The target was a stress-response A/B barrel domain-containing protein from Eubacteriales, possibly one domain of a longer chain.

Target sequence: MVRHIVSWNFKPELTEQQRKELAAQVVEQLNALQGQIPGLVHIQAHCPPMDSSNCDLVLYSEVSCPEDLPAYQNHPAHQAVLPLIKENFCDRRCCDF

Starting binder, a 94-residue minibinder: NFEKKFKKAFKKYLKEMKKKIKKAKKKGASKEEIRQIGFRIKLKASTKQGLIYLEEVEERKRKGEDTKKVLKLHKKLHKKYKKKLSEELKKLLN

The two are predicted to dock like this:
Amino acid sequence: MVRHIVSWNFKPELTEQQRKELAAQVVEQLNALQGQIPGLVHIQAHCPPMDSSNCDLVLYSEVSCPEDLPAYQNHPAHQAVLPLIKENFCDRRCCDF
Amino acid sequence: NFEKKFKKAFKKYLKEMKKKIKKAKKKGASKEEIRQIGFRIKLKASTKQGLIYLEEVEERKRKGEDTKKVLKLHKKLHKKYKKKLSEELKKLLN
């Protein structure tokens, strides 16, 4: 099993109200990937995560094996969500273990 | 066709944006409130564009057709129509 963890920050130009609406949308769309992608065992998004965190969005995912990671990332359902993230978030960091 | 669906969605959301902003201006809305309306409409458009992309992928899979070009076209059209909505929002802020 591979644990794929990604974090981002909001783009600095977003207002508090924009952040609130964006957070609801991105969490909903990312969590909706659960059950749609072969090899994706678990997915959970938080925006914001707990206040001890230094990022604005975290995506925790589990894939069955290393080969399933690129399959997940390239899946149409995942690709459909990416523009929302790329347009509104920055400072992507990734950790796989 | 796929491109027609994107253009139709853009026209729908642009019309909605103009209508809502015109109404908000008549009520004395600030520029910040108008930007918020534009942002919400752009989020709706992005969501609809993702759904149109998924529908096209499923349709081509059912017909045994190639789907790789759909992703590239989706990214191109999404960027194009986001830019067009942003340009129209700028005009409405003046």

The site was almost entirely helical. One side ran from the target's loop residue Leu14 to Gln29, and the other from Asn74 to Asn88. The binder faced it with helices 2 and 3. All structures and binding effects described here were computed, not measured. Each design was made from, and compared with, the best one so far, called the template.

## Design 1: Phe39Arg

The binder's Phe39, in helix 2, packed against the target's Leu14 and Gln18. Phe39Arg was predicted to destabilize the complex severely, and the starting binder remained the template. The variant could not be placed reliably on the target. A flexible, charged side chain was probably a poor substitute for a flat, nonpolar ring beside Leu14.

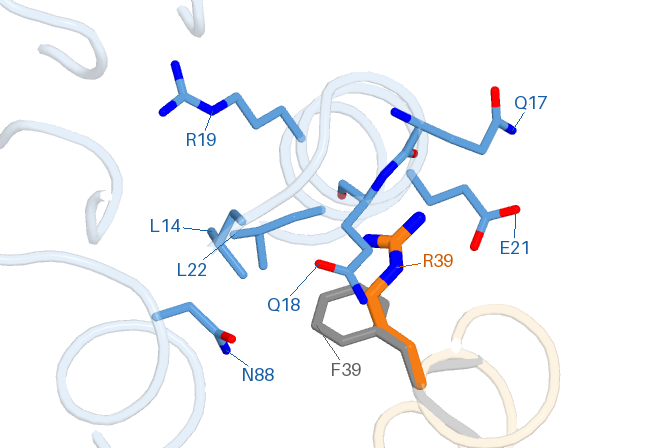
Phe39Arg near the target's Leu14, Gln18 and Leu22, with the old side chain gray, the new one orange and target residues blue. Each close-up shows one of several predicted models, with close polar atoms joined by dashes; some don't hold up in repeat predictions, and the text doesn't count them.

## Design 2: Gly50Met/Leu54Met

In helix 2, Gly50 grazed the target's Ala80, and Leu54 rested on Pro76 and Ala80. Once Gly50Met/Leu54Met was introduced, the modelled interaction weakened, and the template was kept. Met50 reached the target's Gln29, Ala80 and Val81, while Met54 moved to the target's Gln36 and Ala77. Despite other gains, hydrogen bonds to the target's Glu21 and Glu87 disappeared, so the added packing may have disturbed the fit elsewhere.

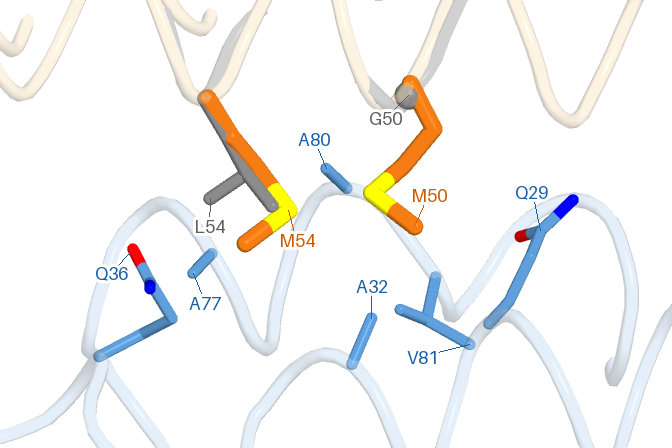
Gly50Met/Leu54Met with the target's Gln29, Gln36, Ala77, Ala80 and Val81.

## Design 3: Arg35Thr/Gln36Tyr/His74Trp

The binder's Arg35 brushed the target's Gln18, and its Gln36 packed on Gln17 and hydrogen-bonded to Glu21. His74, in helix 3, lay against the target's Pro83. The predicted grip of this variant loosened greatly, and it was dropped. No dependable binding arrangement emerged. The larger rings may have crowded the interface, but no edit could be blamed individually.

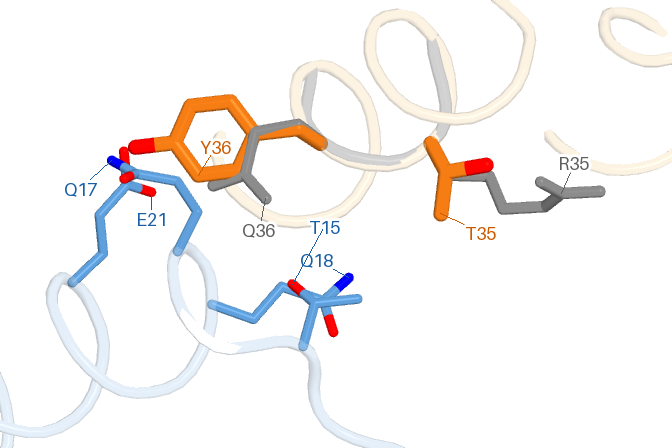
Arg35Thr and Gln36Tyr near the target's Gln17, Gln18 and Glu21.

## Design 4: Lys82Met

Lys82, in helix 3, packed against the target's Glu87. After Lys82Met, the predicted affinity was higher, and this design became the template. Met82 still packed on Glu87. The binder's His74 gained contact with Ala80, while its His78 lost a hydrogen bond to Glu87. These changes did not clearly explain the gain, though they suggested that position 82 needed no positive charge to sit beside the glutamate.

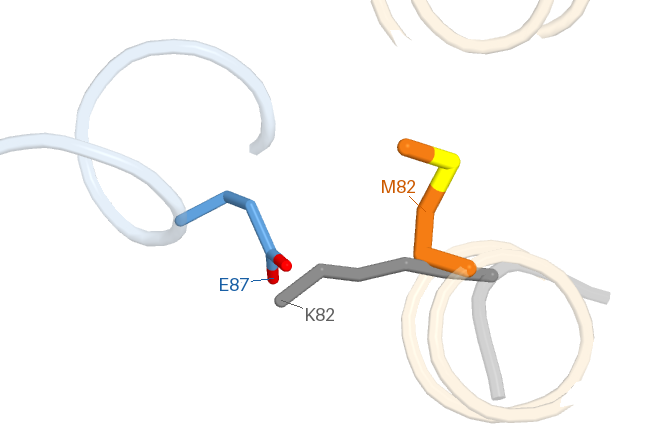
Lys82Met beside the target's Glu87.

## Design 5: Phe39Asp/Arg40Val/Lys61Arg

The template's Phe39 covered the target's Leu14, Gln18 and Leu22, Arg40 formed a salt bridge with Glu21, and Lys61 skimmed Pro76. Together the edits were expected to destabilize the complex badly, so the template stood. The modelled placement was unreliable. Putting a carboxylate beside leucines and removing the charge partner of Glu21 were both plausible causes.

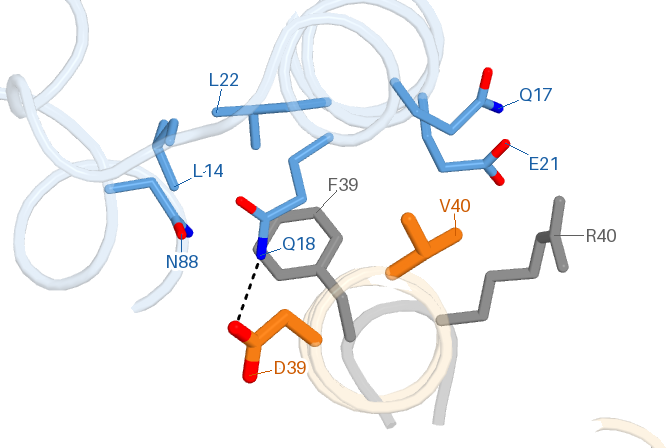
Phe39Asp and Arg40Val with the target's Leu14, Gln18, Glu21 and Leu22.

## Design 6: Gln36Leu

The binder's Gln36 touched the target's Gln17 and hydrogen-bonded to Glu21. With Gln36Leu, the computed interaction strengthened, and the edit joined the template. Leu36 gave up the hydrogen bond but packed on both Gln17 and Gln18. Glutamine has a nonpolar stem beneath its amide, and covering those stems was probably worth more than an exposed hydrogen bond competing with water.

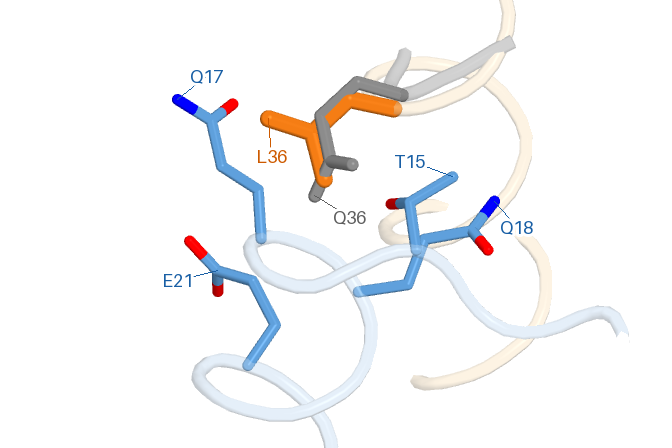
Gln36Leu with the target's Gln17, Gln18 and Glu21.

## Design 7: Phe39Leu/Ser46Asp

Phe39 sat on the target's Leu14, Gln18 and Leu22, while Ser46, further along helix 2, only just reached Leu84. The modelled grip of the Phe39Leu/Ser46Asp variant loosened sharply, and neither edit was kept. It had no trustworthy position on the target. Leucine may have been too small to replace the ring, or aspartate may have been unwelcome near Leu84.

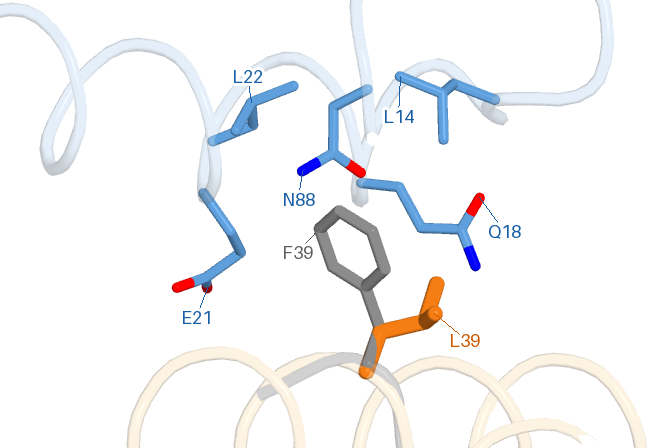
Phe39Leu near the target's Leu14, Gln18 and Leu22.

## Design 8: Phe39Ile/Lys61Met

This design changed Phe39, on the same target patch, along with Lys61, at the edge of the target's Pro76. After Phe39Ile/Lys61Met, the predicted affinity was far lower, and the template was retained. Again no convincing complex formed. Lys61 had made little contact, so suspicion fell on position 39, where a nonpolar side chain without the ring's breadth seemed insufficient.

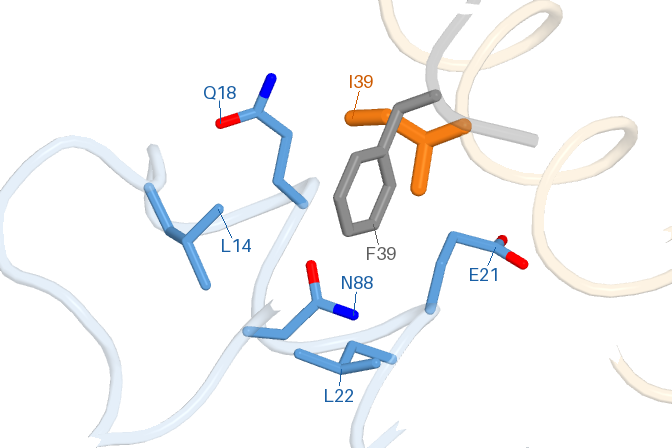
Phe39Ile with the target's Leu14, Gln18 and Leu22.

## Design 9: Gly50Arg/His78Tyr

Gly50 scarcely met the target's Ala80, and His78, in helix 3, packed on Pro83. Gly50Arg/His78Tyr was predicted to stabilize the complex, and both edits were carried forward. Arg50 packed on the target's Gln29 and Ala80. Tyr78 kept Pro83 and added packing and a hydrogen bond with Glu87, though the binder's Tyr53 lost contact with Gln79. Both side chains combined nonpolar surface with a polar tip, which likely suited this mixed surface, but their contributions were not separated.

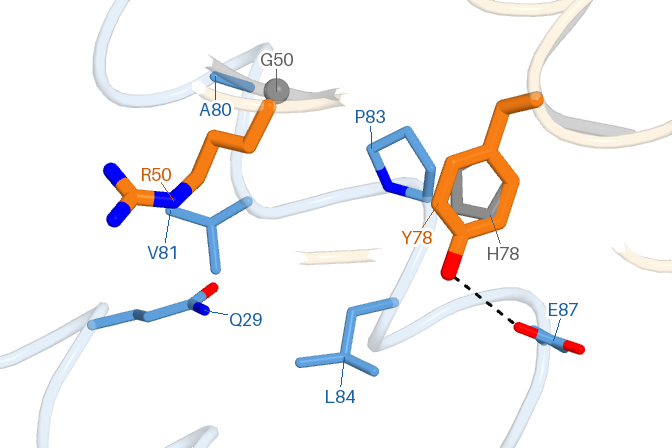
Gly50Arg/His78Tyr with the target's Gln29, Ala80, Pro83 and Glu87.

## Design 10: Arg40Leu/Leu54Ile/Met82Arg

Arg40 paired with the target's Glu21, Leu54 lay on Pro76 and Ala80, and Met82 rested against Glu87. Once these edits were introduced, the predicted interaction weakened, and they were discarded. Leu40 still touched Glu21 but could not form a salt bridge, and Ile54 retained only Ala80. Arg82 formed a salt bridge with Glu87, but the binder's Lys42 lost its own, and Leu43 let go of the target's Gln25. The new ion pair thus seemed to replace an existing one while other contacts were lost.

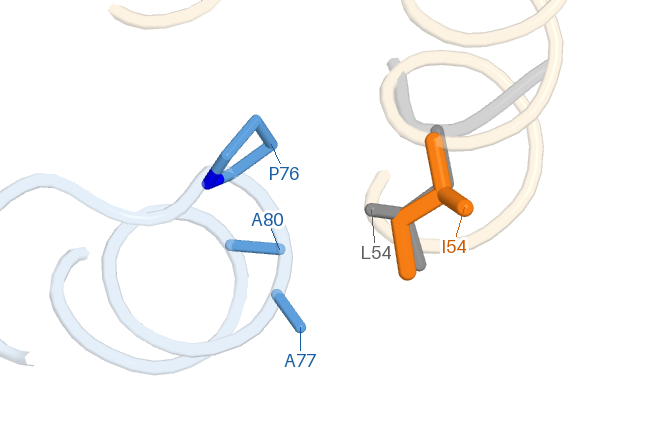
Leu54Ile with the target's Pro76, Ala77 and Ala80.

## Design 11: Arg50Leu/Leu54Val/Tyr78Phe

Arg50 packed on the target's Gln29 and Ala80, Leu54 on Pro76 and Ala80, and Tyr78 on Pro83 and Glu87, to which it also hydrogen-bonded. The computed grip of this variant loosened drastically, leaving the template in place. The binder shifted: Leu50 added the target's Val81, Val54 touched the target's Gln36 instead of its former partners, and Phe78 only grazed Pro83. Losing the tyrosine hydroxyl and shortening position 54 may both have helped unseat it.

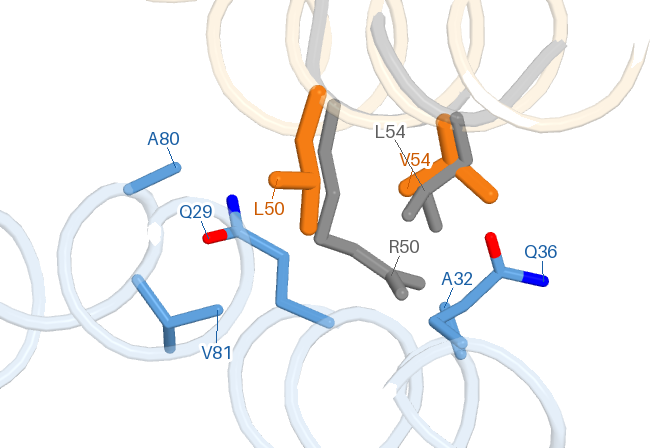
Arg50Leu and Leu54Val with the target's Gln29, Gln36, Ala80 and Val81.

## Design 12: Thr47Ser/Lys75Asn

Thr47, in helix 2, hydrogen-bonded to the target's Gln25, while Lys75, in helix 3, lay near the like-charged target Lys86. After Thr47Ser/Lys75Asn, the expected affinity was much lower, and the design was set aside. Its placement was uncertain. The earlier contacts did not explain this, since serine kept a hydroxyl and asparagine removed a possible repulsion.

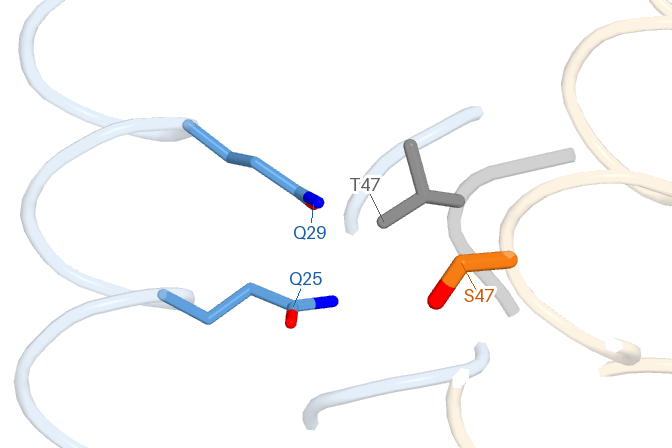
Thr47Ser near the target's Gln25 and Gln29.

## Design 13: Ser46Leu/Tyr53His

Ser46 lightly touched the target's Gln25 and Leu84, and Tyr53, also in helix 2, packed on Pro76 and Ala80. Ser46Leu/Tyr53His was predicted to destabilize the complex greatly and was not adopted. The binder moved, neither new residue held a lasting contact, and its Lys42 lost the salt bridge to Glu87. Extra bulk at 46 or a smaller, more polar ring at 53 could have been responsible.

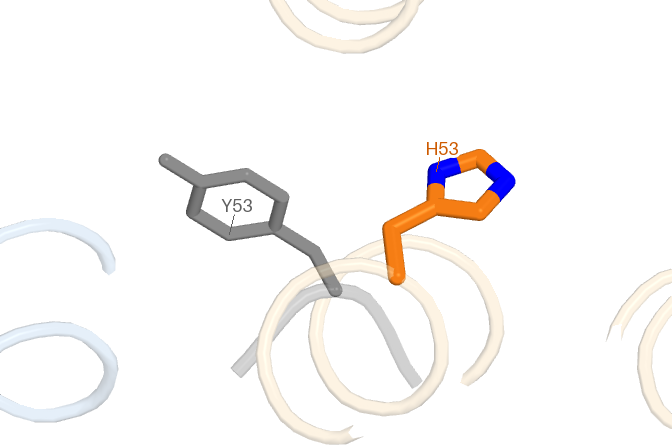
Tyr53His on the binder, with no target residue near enough to be drawn.

## Design 14: Val57Ala/Leu71Ile/His74Tyr

Val57, in helix 2, touched the target's Pro76, while in helix 3 Leu71 touched Gln79 and His74 touched Pro83. With these edits, the modelled interaction strengthened, and this design became the template. Ala57 and Ile71 kept the same partners. Tyr74 packed on Ala80 and Pro83 and hydrogen-bonded to the Ala80 backbone. The binder's Arg50 and Lys75 gained hydrogen bonds to Gln29 and Gln79 respectively, although Leu54 left Pro76. The longer reach of tyrosine was a plausible reason, but it was not tested alone.

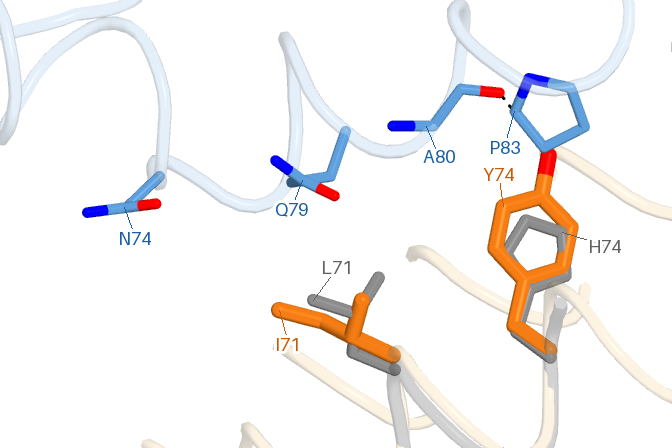
Leu71Ile and His74Tyr with the target's Gln79, Ala80 and Pro83.

## Design 15: Ser46His

Ser46 made only glancing contact with the target's Gln25 and Leu84. The predicted grip of the Ser46His variant loosened, so serine stayed. His46 packed on Leu84 and hydrogen-bonded to the target's Gln29, while the binder's Arg50 lost its bond to that glutamine. Histidine may simply have competed for a partner already in use. Together with the aspartate and leucine designs, this suggested that position 46 was best left small.

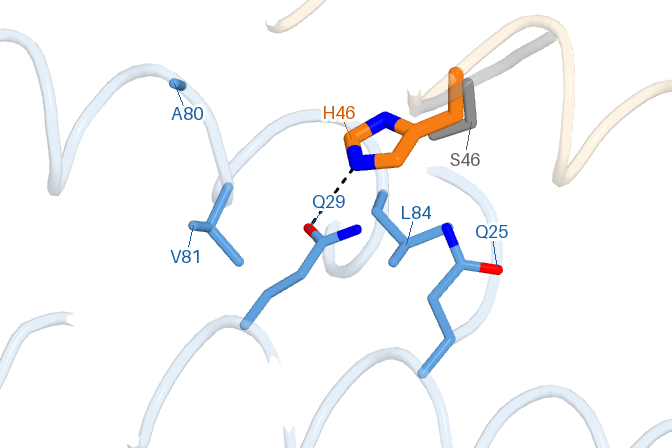
Ser46His with the target's Gln25, Gln29 and Leu84.

## Design 16: Lys84Gln

The binder's Lys84, in helix 3, had no consistent contact with the target. After Lys84Gln, the computed affinity was about the same, and the template was unchanged. Gln84 likewise stayed clear of the target, so exchanging one polar side chain for another here probably mattered little.

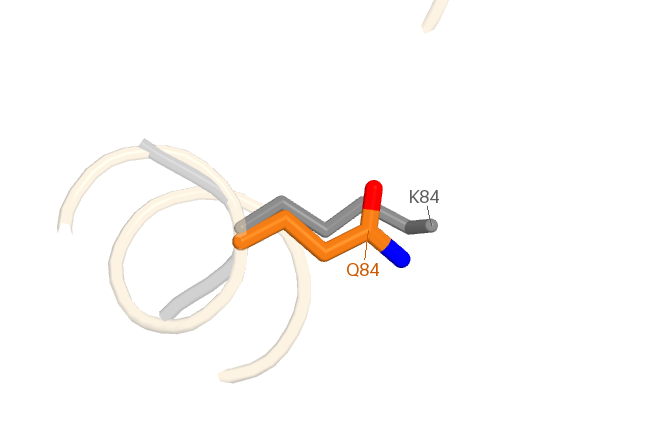
Lys84Gln on the binder, with no target residue within drawing range.

## Design 17: Tyr78Pro

Tyr78 packed on the target's Pro83 and Glu87 and hydrogen-bonded to the latter. Tyr78Pro was predicted to destabilize the complex, and tyrosine was retained. Pro78 reached only Pro83. The binder's Ile71 and Lys75 also lost the target's Gln79, and Arg50 lost its hydrogen bond to Gln29. Besides falling short of Glu87, proline lacks a backbone amide hydrogen and may have distorted helix 3.

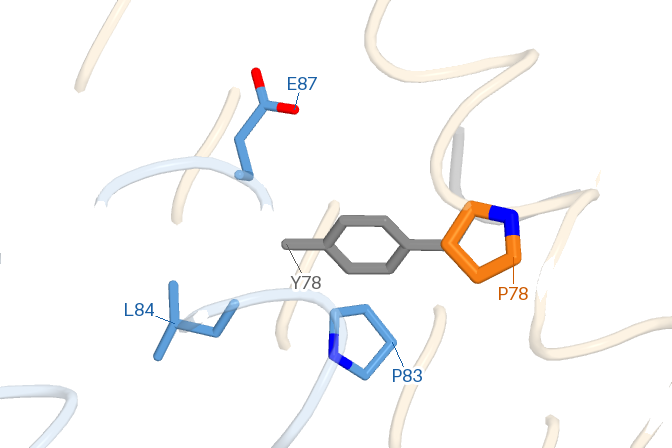
Tyr78Pro with the target's Pro83, Leu84 and Glu87.

## Design 18: Leu36Tyr/Tyr78Lys

Leu36 lay against the target's Gln17 and Gln18, and Tyr78 spanned Pro83 and Glu87. Once Leu36Tyr/Tyr78Lys was introduced, the modelled interaction weakened severely, and the template stood. No credible placement was found. Tyrosine may have been too bulky at 36, as in design 3, and lysine offered no ring for Pro83, but either edit could have caused the loss.

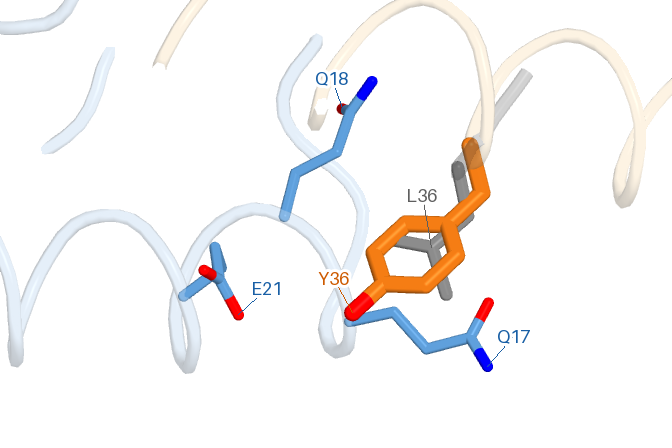
Leu36Tyr near the target's Gln17, Gln18 and Glu21.

## The resulting binder

Design 14 was the best overall, carrying Gln36Leu/Gly50Arg/Val57Ala/Leu71Ile/His74Tyr/His78Tyr/Lys82Met. It was predicted to bind far better than the starting binder, with a confidently modelled interface.

Final sequence: NFEKKFKKAFKKYLKEMKKKIKKAKKKGASKEEIRLIGFRIKLKASTKQRLIYLEEAEERKRKGEDTKKVIKLYKKLYKKYMKKLSEELKKLLN

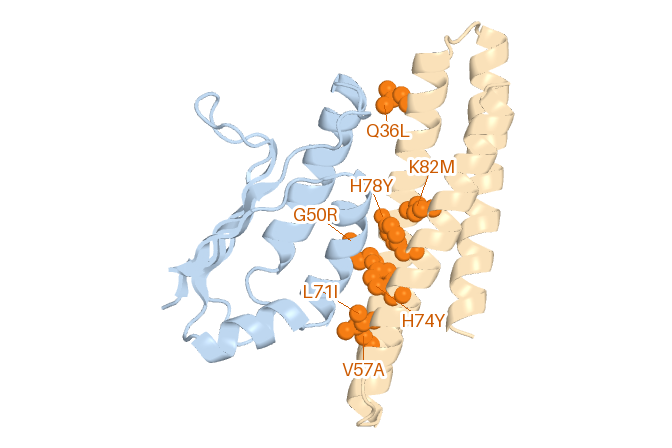
The whole final complex, with the target pale blue, the binder pale orange and side chains that differ from the start as orange spheres.

On helix 2, the predictions favored phenylalanine at 39 over the target's Leu14, Gln18 and Leu22, and leucine at 36 against Gln17 and Gln18. The binder's Arg40 and Lys42 paired with Glu21 and Glu87, while Leu43 and Thr47 held Gln25. A small residue at 46 appeared to leave the target's Gln29 free for Arg50. Tyr53, Leu54 and Ala57 supplied nonpolar cover for the target's Pro76 and Ala80.

On helix 3, the predictions favored tyrosines at 74 and 78, with rings against the target's Pro83 and hydrogen bonds to the Ala80 backbone and Glu87. Methionine was preferred to lysine at 82, and the binder's Ile71 and Lys75 engaged Gln79.

The clearest things to avoid, each tested alone, were arginine at 39, histidine at 46 and proline at 78. Combined edits also argued, less directly, against other replacements of Phe39, tyrosine at 36, and changes to Arg40, Thr47, Tyr53 or Leu54. Overall, the predictions favored side chains that added packing or a well-placed polar tip without displacing their neighbours' contacts.